Design review of a nanobody against a Petrotogaceae transcriptional repressor

The target, which may be one domain of the repressor: MFKTREQIVETLKRNKIHPTPNRVLIAEIILNATNHPSTDEIHLTLTKRGKNISFTSVYNIIKVLQKANLIKELKYSERSRFDPNLKPHSHFICEICGKVYDVDGEQNISVPNEIMGMKVNEVEVIYRGICNNCKSN

The starting nanobody: QVQLQESGGGLVQAGGSLRLSCAASGYTSSSPYTGWYRQAPGKEREFVAAIYRRGTTAYADSVKGRFTISRDNAKNTVYLQMNSLKPEDTAVYYCAADDESSDTDKYWGQGTQVTVSS

Folding the sequences together gives this model.
């Protein structure tokens, strides 16, 4: 679901986030991402576009988006990655390069209300292995 | 405060190599970001290469395969190895770094001249 800049600004305002130019740029990158970017990768994207923004500013803006529940932090490795898809779904994690992929067709995971007398709020399925790029290298 | 000192520039013939150094002081920990930029006369400053604390490296398309960025944490120094130099690489090269404890933009060095003769 590609979001336009106008839709990004509307999303930020709806969530009580003042839509500064840098917040809009970073939100546009993250909310349209399918490759689960890290902070480094988001900062690099802006740098290649000629934006002179510090890494600390990028990090702080990402935290604003995370606190507003617009993105989810994926802590599958030492480097956090960010996922704009908040619906329950599964991931594949490459043990070589660390990239995170969405797993399509994972529709039969039930989320029980309770397990062993404990309330269940979320079920997460993670696949770990070697991605196609690392497999062919 | 963070201070950056570039070195290693000079005159070199096309096809040659140079290694630039960016020595940093004033950090309490490793820099979250160090980048190399260059500015040719009459042109805007452009991104060349970057290295992040967590290991990501990146390069401008015009230098991929020829330039390599690396870091020696013991010396608090970031290097740019420049191979197969072309006259188009002639520029003043600047390093830039972020301060982890500050919300300011980048700190910049004074620059070092690289001149590639044909």
């Amino acid at each position: 679901m590609f979001k336009t800049r106008e839709q990004i600004v509307e999303t930020l305002k709806r969530n009580k986030i003042h839509p500064t130019p840098n917040r809009v740029l970073i939100a546009e990158i993250i909310l349209n991402a399918t490759n689960h970017p890290s902070t480094d990768e988001i900062h690099l994207t802006l740098t290649k576009r000629g934006k002179n923004i510090s890494f600390t500013s990028v990090y702080n803006i990402i935290k604003v988006l995370q606190k507003a529940n617009l993105i989810k932090e994926l802590k599958y490795s030492e480097r956090s990655r960010f996922d704009p898809n908040l619906k329950p779904h599964s991931h594949f994690i490459c043990e070589i390069c660390g990239k995170v992929y969405d797993v399509d067709g994972e529709q039969n995971i039930s989320v029980p209300n309770e397990i062993m007398g404990m309330k269940v709020n979320e079920v997460e399925v993670i696949y770990r292995g070697i991605c196609n790029n690392c497999k062919s290298n | 405060q963070v201070q950056l000192q570039e070195s290693g520039g000079g005159l070199v013939q096309a096809g040659g190599s140079l290694r630039l150094s960016c020595a940093a002081s004033g950090y309490t920990s490793s820099s979250p970001y160090t980048g190399w930029y260059r500015q040719a006369p009459g042109k805007e400053r452009e991104f060349v290469a970057a290295i992040y604390r967590r290991g990501t490296t990146a390069y401008a398309d015009s230098v991929k395969g020829r330039f390599t960025i690396s870091r020696d944490n013991a010396k608090n120094t970031v290097y740019l190895q420049m191979n197969s130099l072309k006259p188009e690489d002639t520029a003043v090269y600047y390093c830039a770094a972020d301060d982890e404890s500050s919300d300011t933009d980048k700190y910049w060095g004074q620059g070092t001249q690289v001149t590639v003769s044909s």

The site spans the target's helical residues from Asp40 to Lys48, the stretch from Asn52 to Asn60, and a loop around Arg79. The binder meets it with all three CDR loops and framework Phe47, numbered sequentially rather than by an antibody scheme. All structures and outcomes here are computed, not measured, and may be mistaken.

The first trial puts leucine in place of the binder's CDR3 Asp98, and predicted binding suffers badly. The aspartate lies against target Ser54 and Phe55 and hydrogen-bonds to the Phe55 backbone. Leucine's side chain cannot make that bond, which may explain why the variant has no reliable pose.

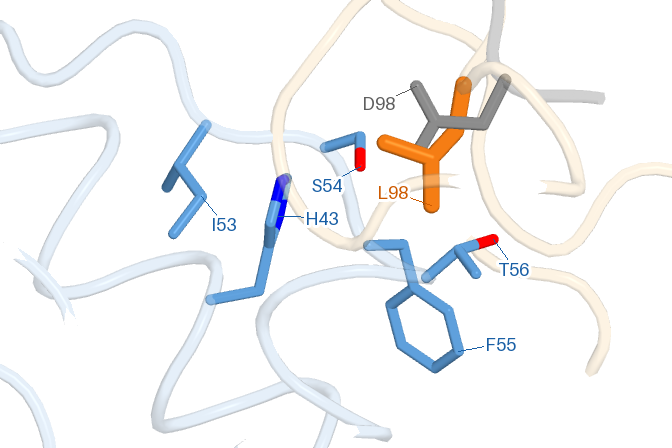
Leucine at 98, overlaid on the earlier pose near Ser54 and Phe55, with the old side chain gray, the new orange and the target blue. The close-ups each come from a single predicted structure, whose polar contacts are dashed; some don't hold up in repeat predictions, and the text doesn't count them.

With phenylalanine in place of CDR3 Asp103, the binder is predicted to fall far behind the starting design. The aspartate only grazes target Thr56, Ser57 and Asn60, yet the variant finds no convincing placement. A bulky ring may not fit there.

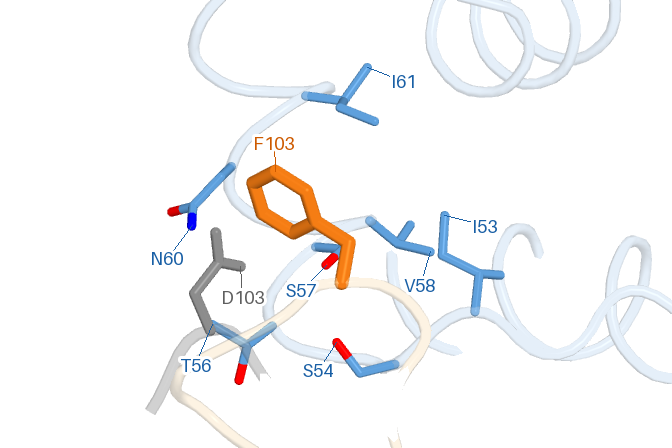
Phenylalanine at 103, overlaid on the earlier pose near target Thr56, Ser57 and Asn60.

For tyrosine in place of Asp103, computed affinity also declines steeply. The pose is again uncertain, so adding a hydroxyl does not appear to rescue the ring.

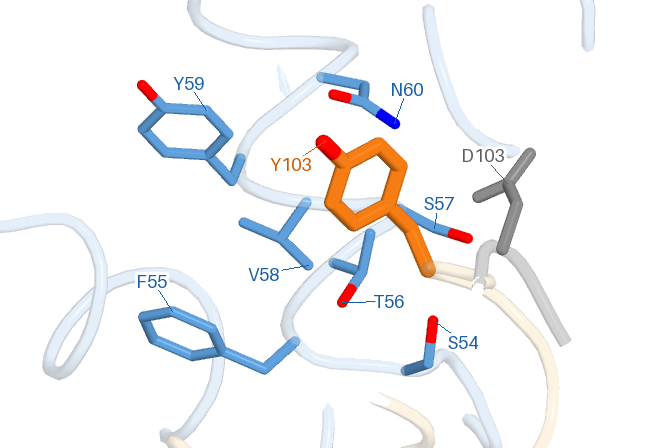
Tyrosine at 103, overlaid on the earlier pose near target Thr56, Ser57 and Asn60.

Leucine in place of Tyr52 with tyrosine in place of Arg54, both in CDR2, gives a binder expected to be much looser. Tyr52 rests against target Asp40, His43 and Phe55, and hydrogen-bonds to His43 and the Leu44 backbone. Arg54 bonds to target Arg79 through its own backbone. No dependable pose emerges, and the two replacements cannot be judged separately.

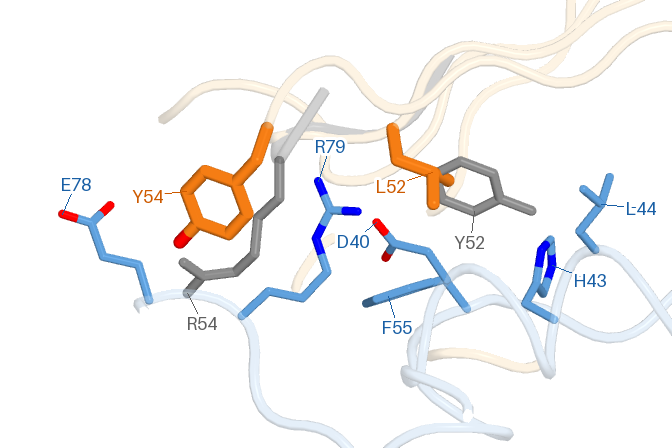
Leucine at 52 and tyrosine at 54, overlaid on the earlier pose near target His43, Phe55 and Arg79.

In the modelling, leucine in place of Arg54 alone appears to boost binding. The backbone bond to target Arg79 survives, and leucine now packs against that residue. It plausibly suits the arginine's hydrocarbon stem while removing a positive charge from beside another. This variant becomes the best design so far.

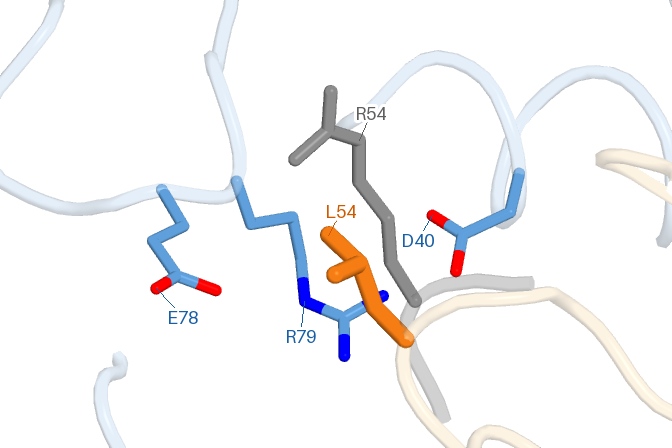
Leucine at 54 beside target Glu78 and Arg79.

With phenylalanine in place of Tyr52, predicted binding is far below that of the best design so far. The variant has no trustworthy pose, though only a hydroxyl is removed. That suggests the tyrosine's hydrogen bonds to target His43 and the Leu44 backbone matter, and that ring packing alone is insufficient.

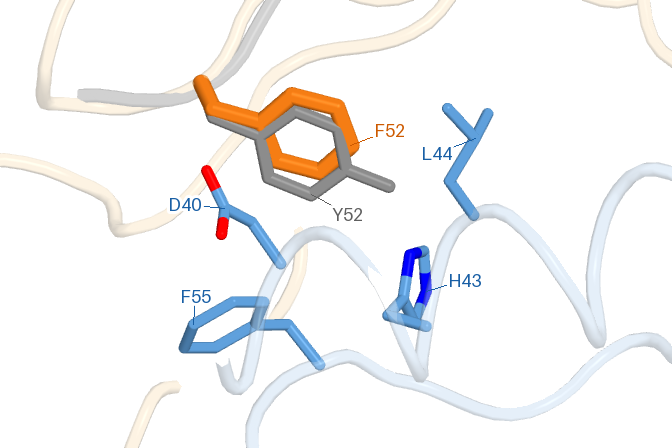
Phenylalanine at 52, overlaid on the earlier pose among target Asp40, His43, Leu44 and Phe55.

For leucine in place of CDR2 Thr56 with valine in place of CDR3 Glu100, computed affinity improves greatly. Threonine's hydrogen bonds to target Asp40 and Arg79 give way to leucine packing against Asp40 and Glu41. Even acidic residues offer carbon atoms to cover, and exposed hydrogen bonds compete with water. Position 100 has no lasting target contact before or after, so Leu56 is the more visible explanation, but its share is not isolated. Both replacements are carried forward.

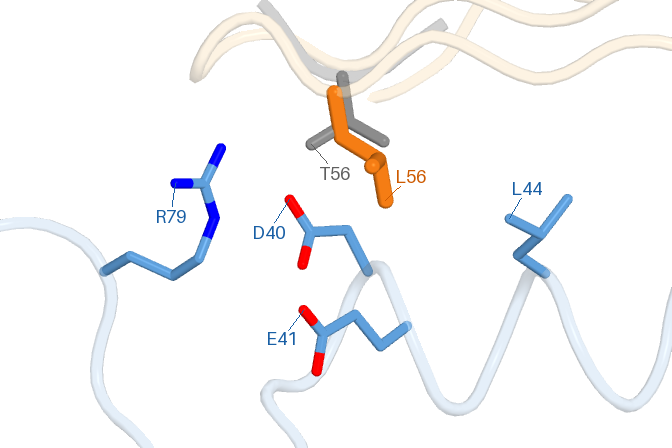
Leucine at 56 among target Asp40, Glu41, Leu44 and Arg79.

Asparagine in place of Asp98 leaves the binder much looser in the prediction. The aspartate by now bonds to the backbones of both target Phe55 and Thr56, whereas the variant cannot be placed with confidence. Asparagine is similar in size but neutral, so the charged carboxylate is probably what this spot favors.

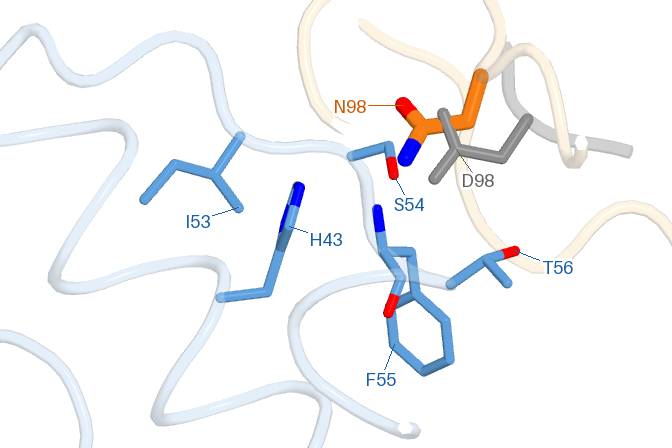
Asparagine at 98 near target Ser54, Phe55 and Thr56.

Threonine in place of CDR3 Ser102 appears neutral in the calculations. Either residue only brushes target Thr56, leaving the extra methyl little to do, and the serine stays.

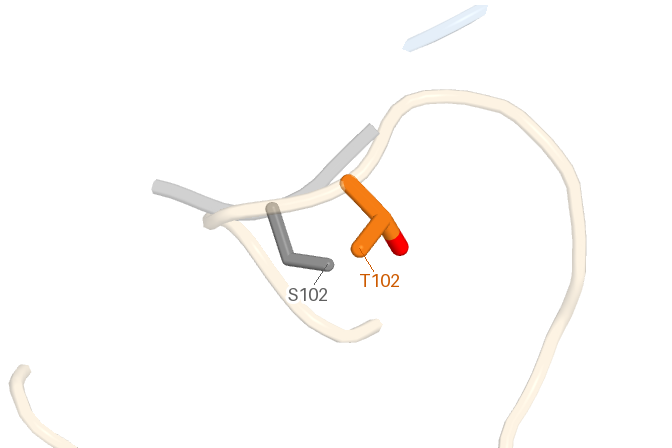
Threonine at 102, with no target residue near enough to draw.

With leucine in place of CDR3 Asp105, the binder is predicted to match the best design so far. Faint contact with target Ser54 spreads to Asn52 and Ile53. Binder Tyr59 gains a backbone bond to target Lys48, while binder Lys106 loses its bond to Asn52. These shifts may offset each other, and the replacement is not kept.

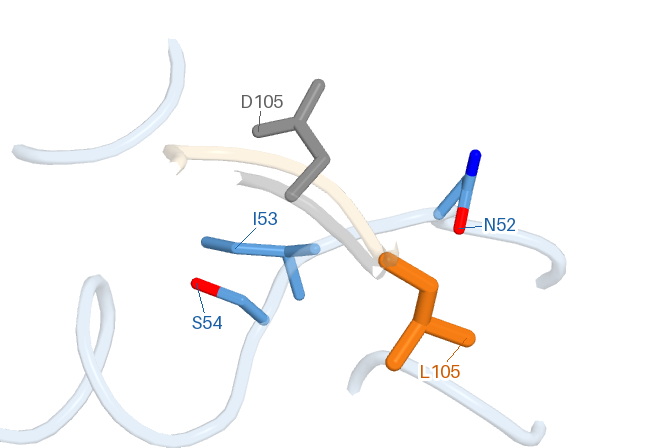
Leucine at 105 near target Asn52, Ile53 and Ser54.

For glycine in place of CDR2 Ala58, modelled affinity improves. Alanine packs against target Leu44, which glycine hardly reaches, but the binder's Phe47 picks up contact with that leucine. Removing the methyl may let the surfaces settle together, despite the loss of Asp98's bond to the target Thr56 backbone. The glycine is carried forward.

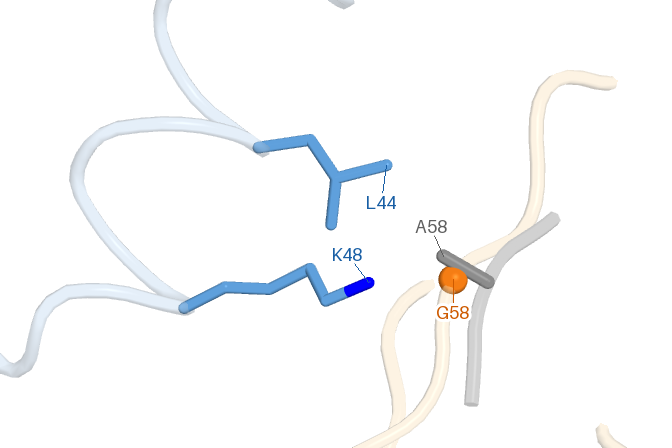
Glycine at 58 near target Leu44 and Lys48.

Serine in place of that Gly58 yields a binder expected to be looser. Serine contacts target Leu44 and hydrogen-bonds to Lys48, but Phe47 loses its packing on Leu44. Since both alanine and serine trail glycine, room at this position seems worth more than an added contact.

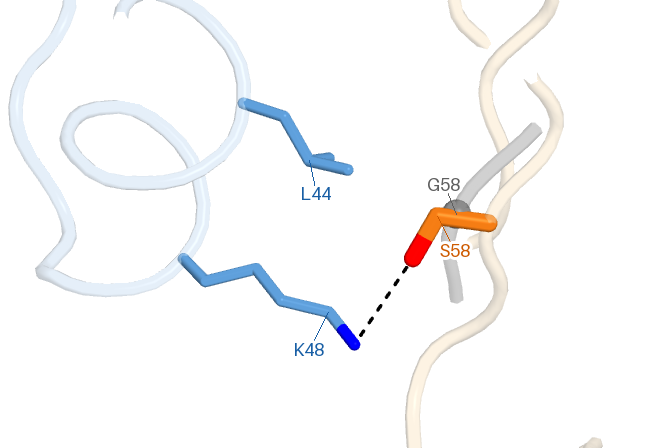
Serine at 58 near target Leu44 and Lys48.

Restoring arginine in place of Leu54 appears to compromise binding in the model. Arginine keeps the backbone bond and packing with target Arg79, but contact with Glu78 goes, as does the salt bridge from binder Arg53 to Glu78. Leucine may help by supporting its neighbor's pairing without adding positive charge, and it stays.

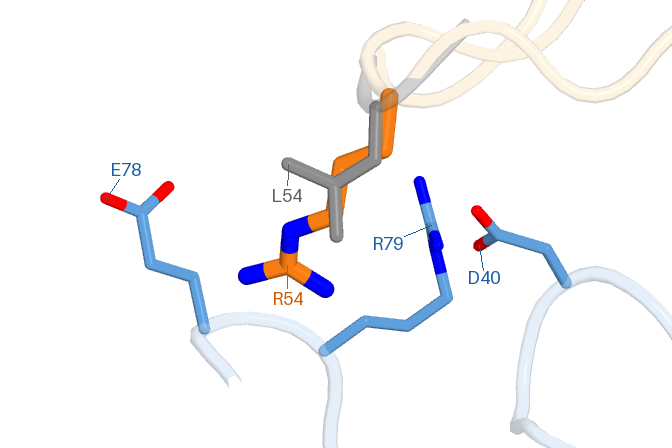
Arginine at 54 beside target Glu78 and Arg79.

With isoleucine in place of Leu56 and asparagine in place of Asp98, the binder is predicted to lag far behind. Isoleucine still covers target Asp40 and Glu41, but trades leucine's contact with Leu44 for Arg79. Asn98 loses the Phe55 backbone bond and merely skims the target, and the Arg53 salt bridge and Lys106 hydrogen bond vanish too. The earlier result for Asn98 alone could account for this, so isoleucine's own effect is unknown.

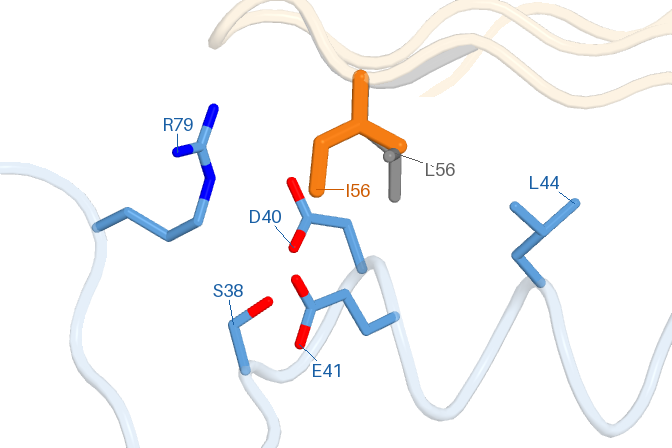
Isoleucine at 56 among target Asp40, Glu41, Leu44 and Arg79.

For histidine in place of CDR1 Tyr33 with asparagine in place of CDR2 Tyr59, computed affinity holds steady. The smaller ring at 33 still lies against target His43, and position 59 remains at the fringe of Lys48. Asp98's packing on target Ser54 and Lys106's bond to target Asn52 drop out at no evident net cost. Neither replacement is adopted.

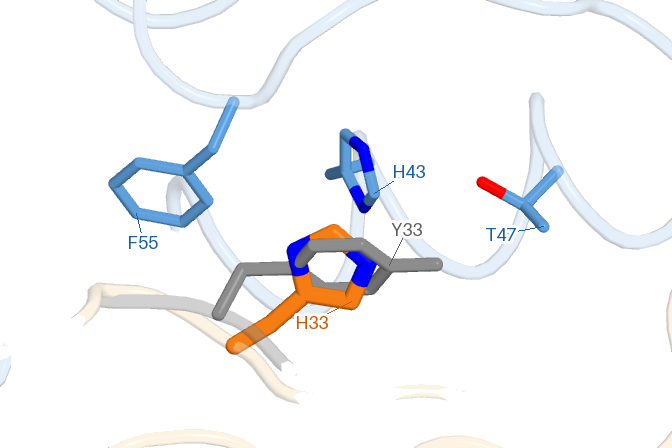
Histidine at 33 near target His43, Thr47 and Phe55.

Isoleucine in place of Asp105 with phenylalanine in place of CDR3 Lys106 gives a binder expected to be on par with the best design so far. The ring swaps lysine's hydrogen bond to target Asn52 for packing along Asn52, Ile53 and Ser54, while position 105 loses its faint contact. The exchange looks about even, and the pair is set aside.

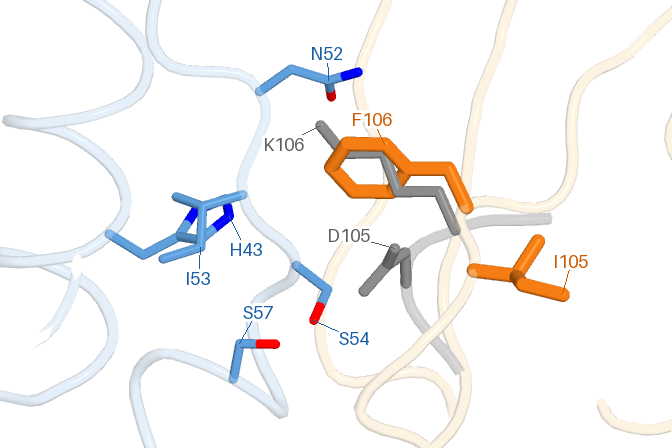
Isoleucine at 105 and phenylalanine at 106 near target Asn52, Ile53 and Ser54.

Glutamine in place of Tyr59 appears to leave predicted binding about the same. Both residues have only glancing contact with target Lys48, consistent with a peripheral position. The tyrosine remains.

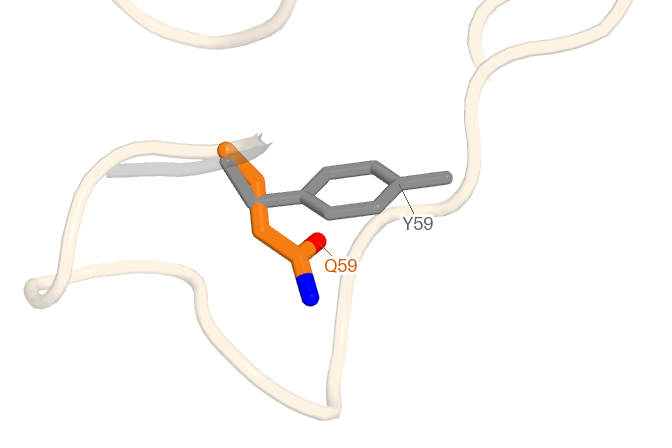
Glutamine at 59, with no target residue near enough to draw.

With glutamine in place of Asp103, the binder is predicted to keep level with the best design so far, and the aspartate is retained. The light contacts with target Thr56 and Asn60 disappear. The charge thus seems dispensable here, which points to ring bulk as the earlier problem, although those trials used the starting design.

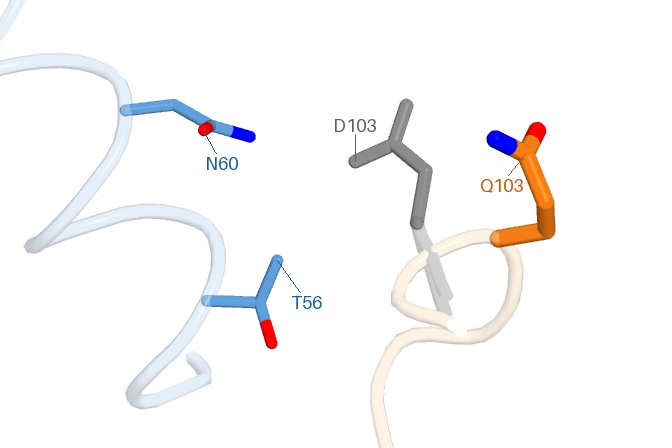
Glutamine at 103 near target Thr56 and Asn60.

The best design overall carries Leu54, Leu56, Gly58 and Val100, has a confidently modelled interface, and is predicted to bind far better than the start. Its sequence: QVQLQESGGGLVQAGGSLRLSCAASGYTSSSPYTGWYRQAPGKEREFVAAIYRLGLTGYADSVKGRFTISRDNAKNTVYLQMNSLKPEDTAVYYCAADDVSSDTDKYWGQGTQVTVSS

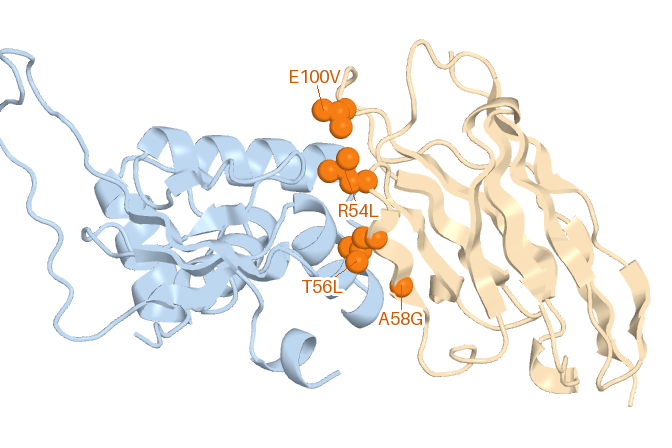
The final complex, with the target pale blue, the binder pale orange and side chains that differ from the start as orange spheres.

Against this target, the predictions favor two polar anchors on the binder: tyrosine at 52, bonding to target His43 and the Leu44 backbone, and aspartate at 98, bonding to the Phe55 backbone. Around them they favor leucine at 54 against target Glu78 and Arg79, with binder Arg53 paired to Glu78, and leucine at 56 over target Asp40, Glu41 and Leu44, though that gain came jointly with Val100. Glycine is preferred at 58, apparently leaving room for binder Phe47 on target Leu44. The binder's Pro32 and Tyr33 cover target Phe55 and His43.

Binder positions 33, 59, 102, 105 and 106 tolerate the replacements tried, without predicted gain. The predictions argue against arginine at 54, alanine or serine at 58, aromatic rings at 103, and even close substitutes for Tyr52 or Asp98.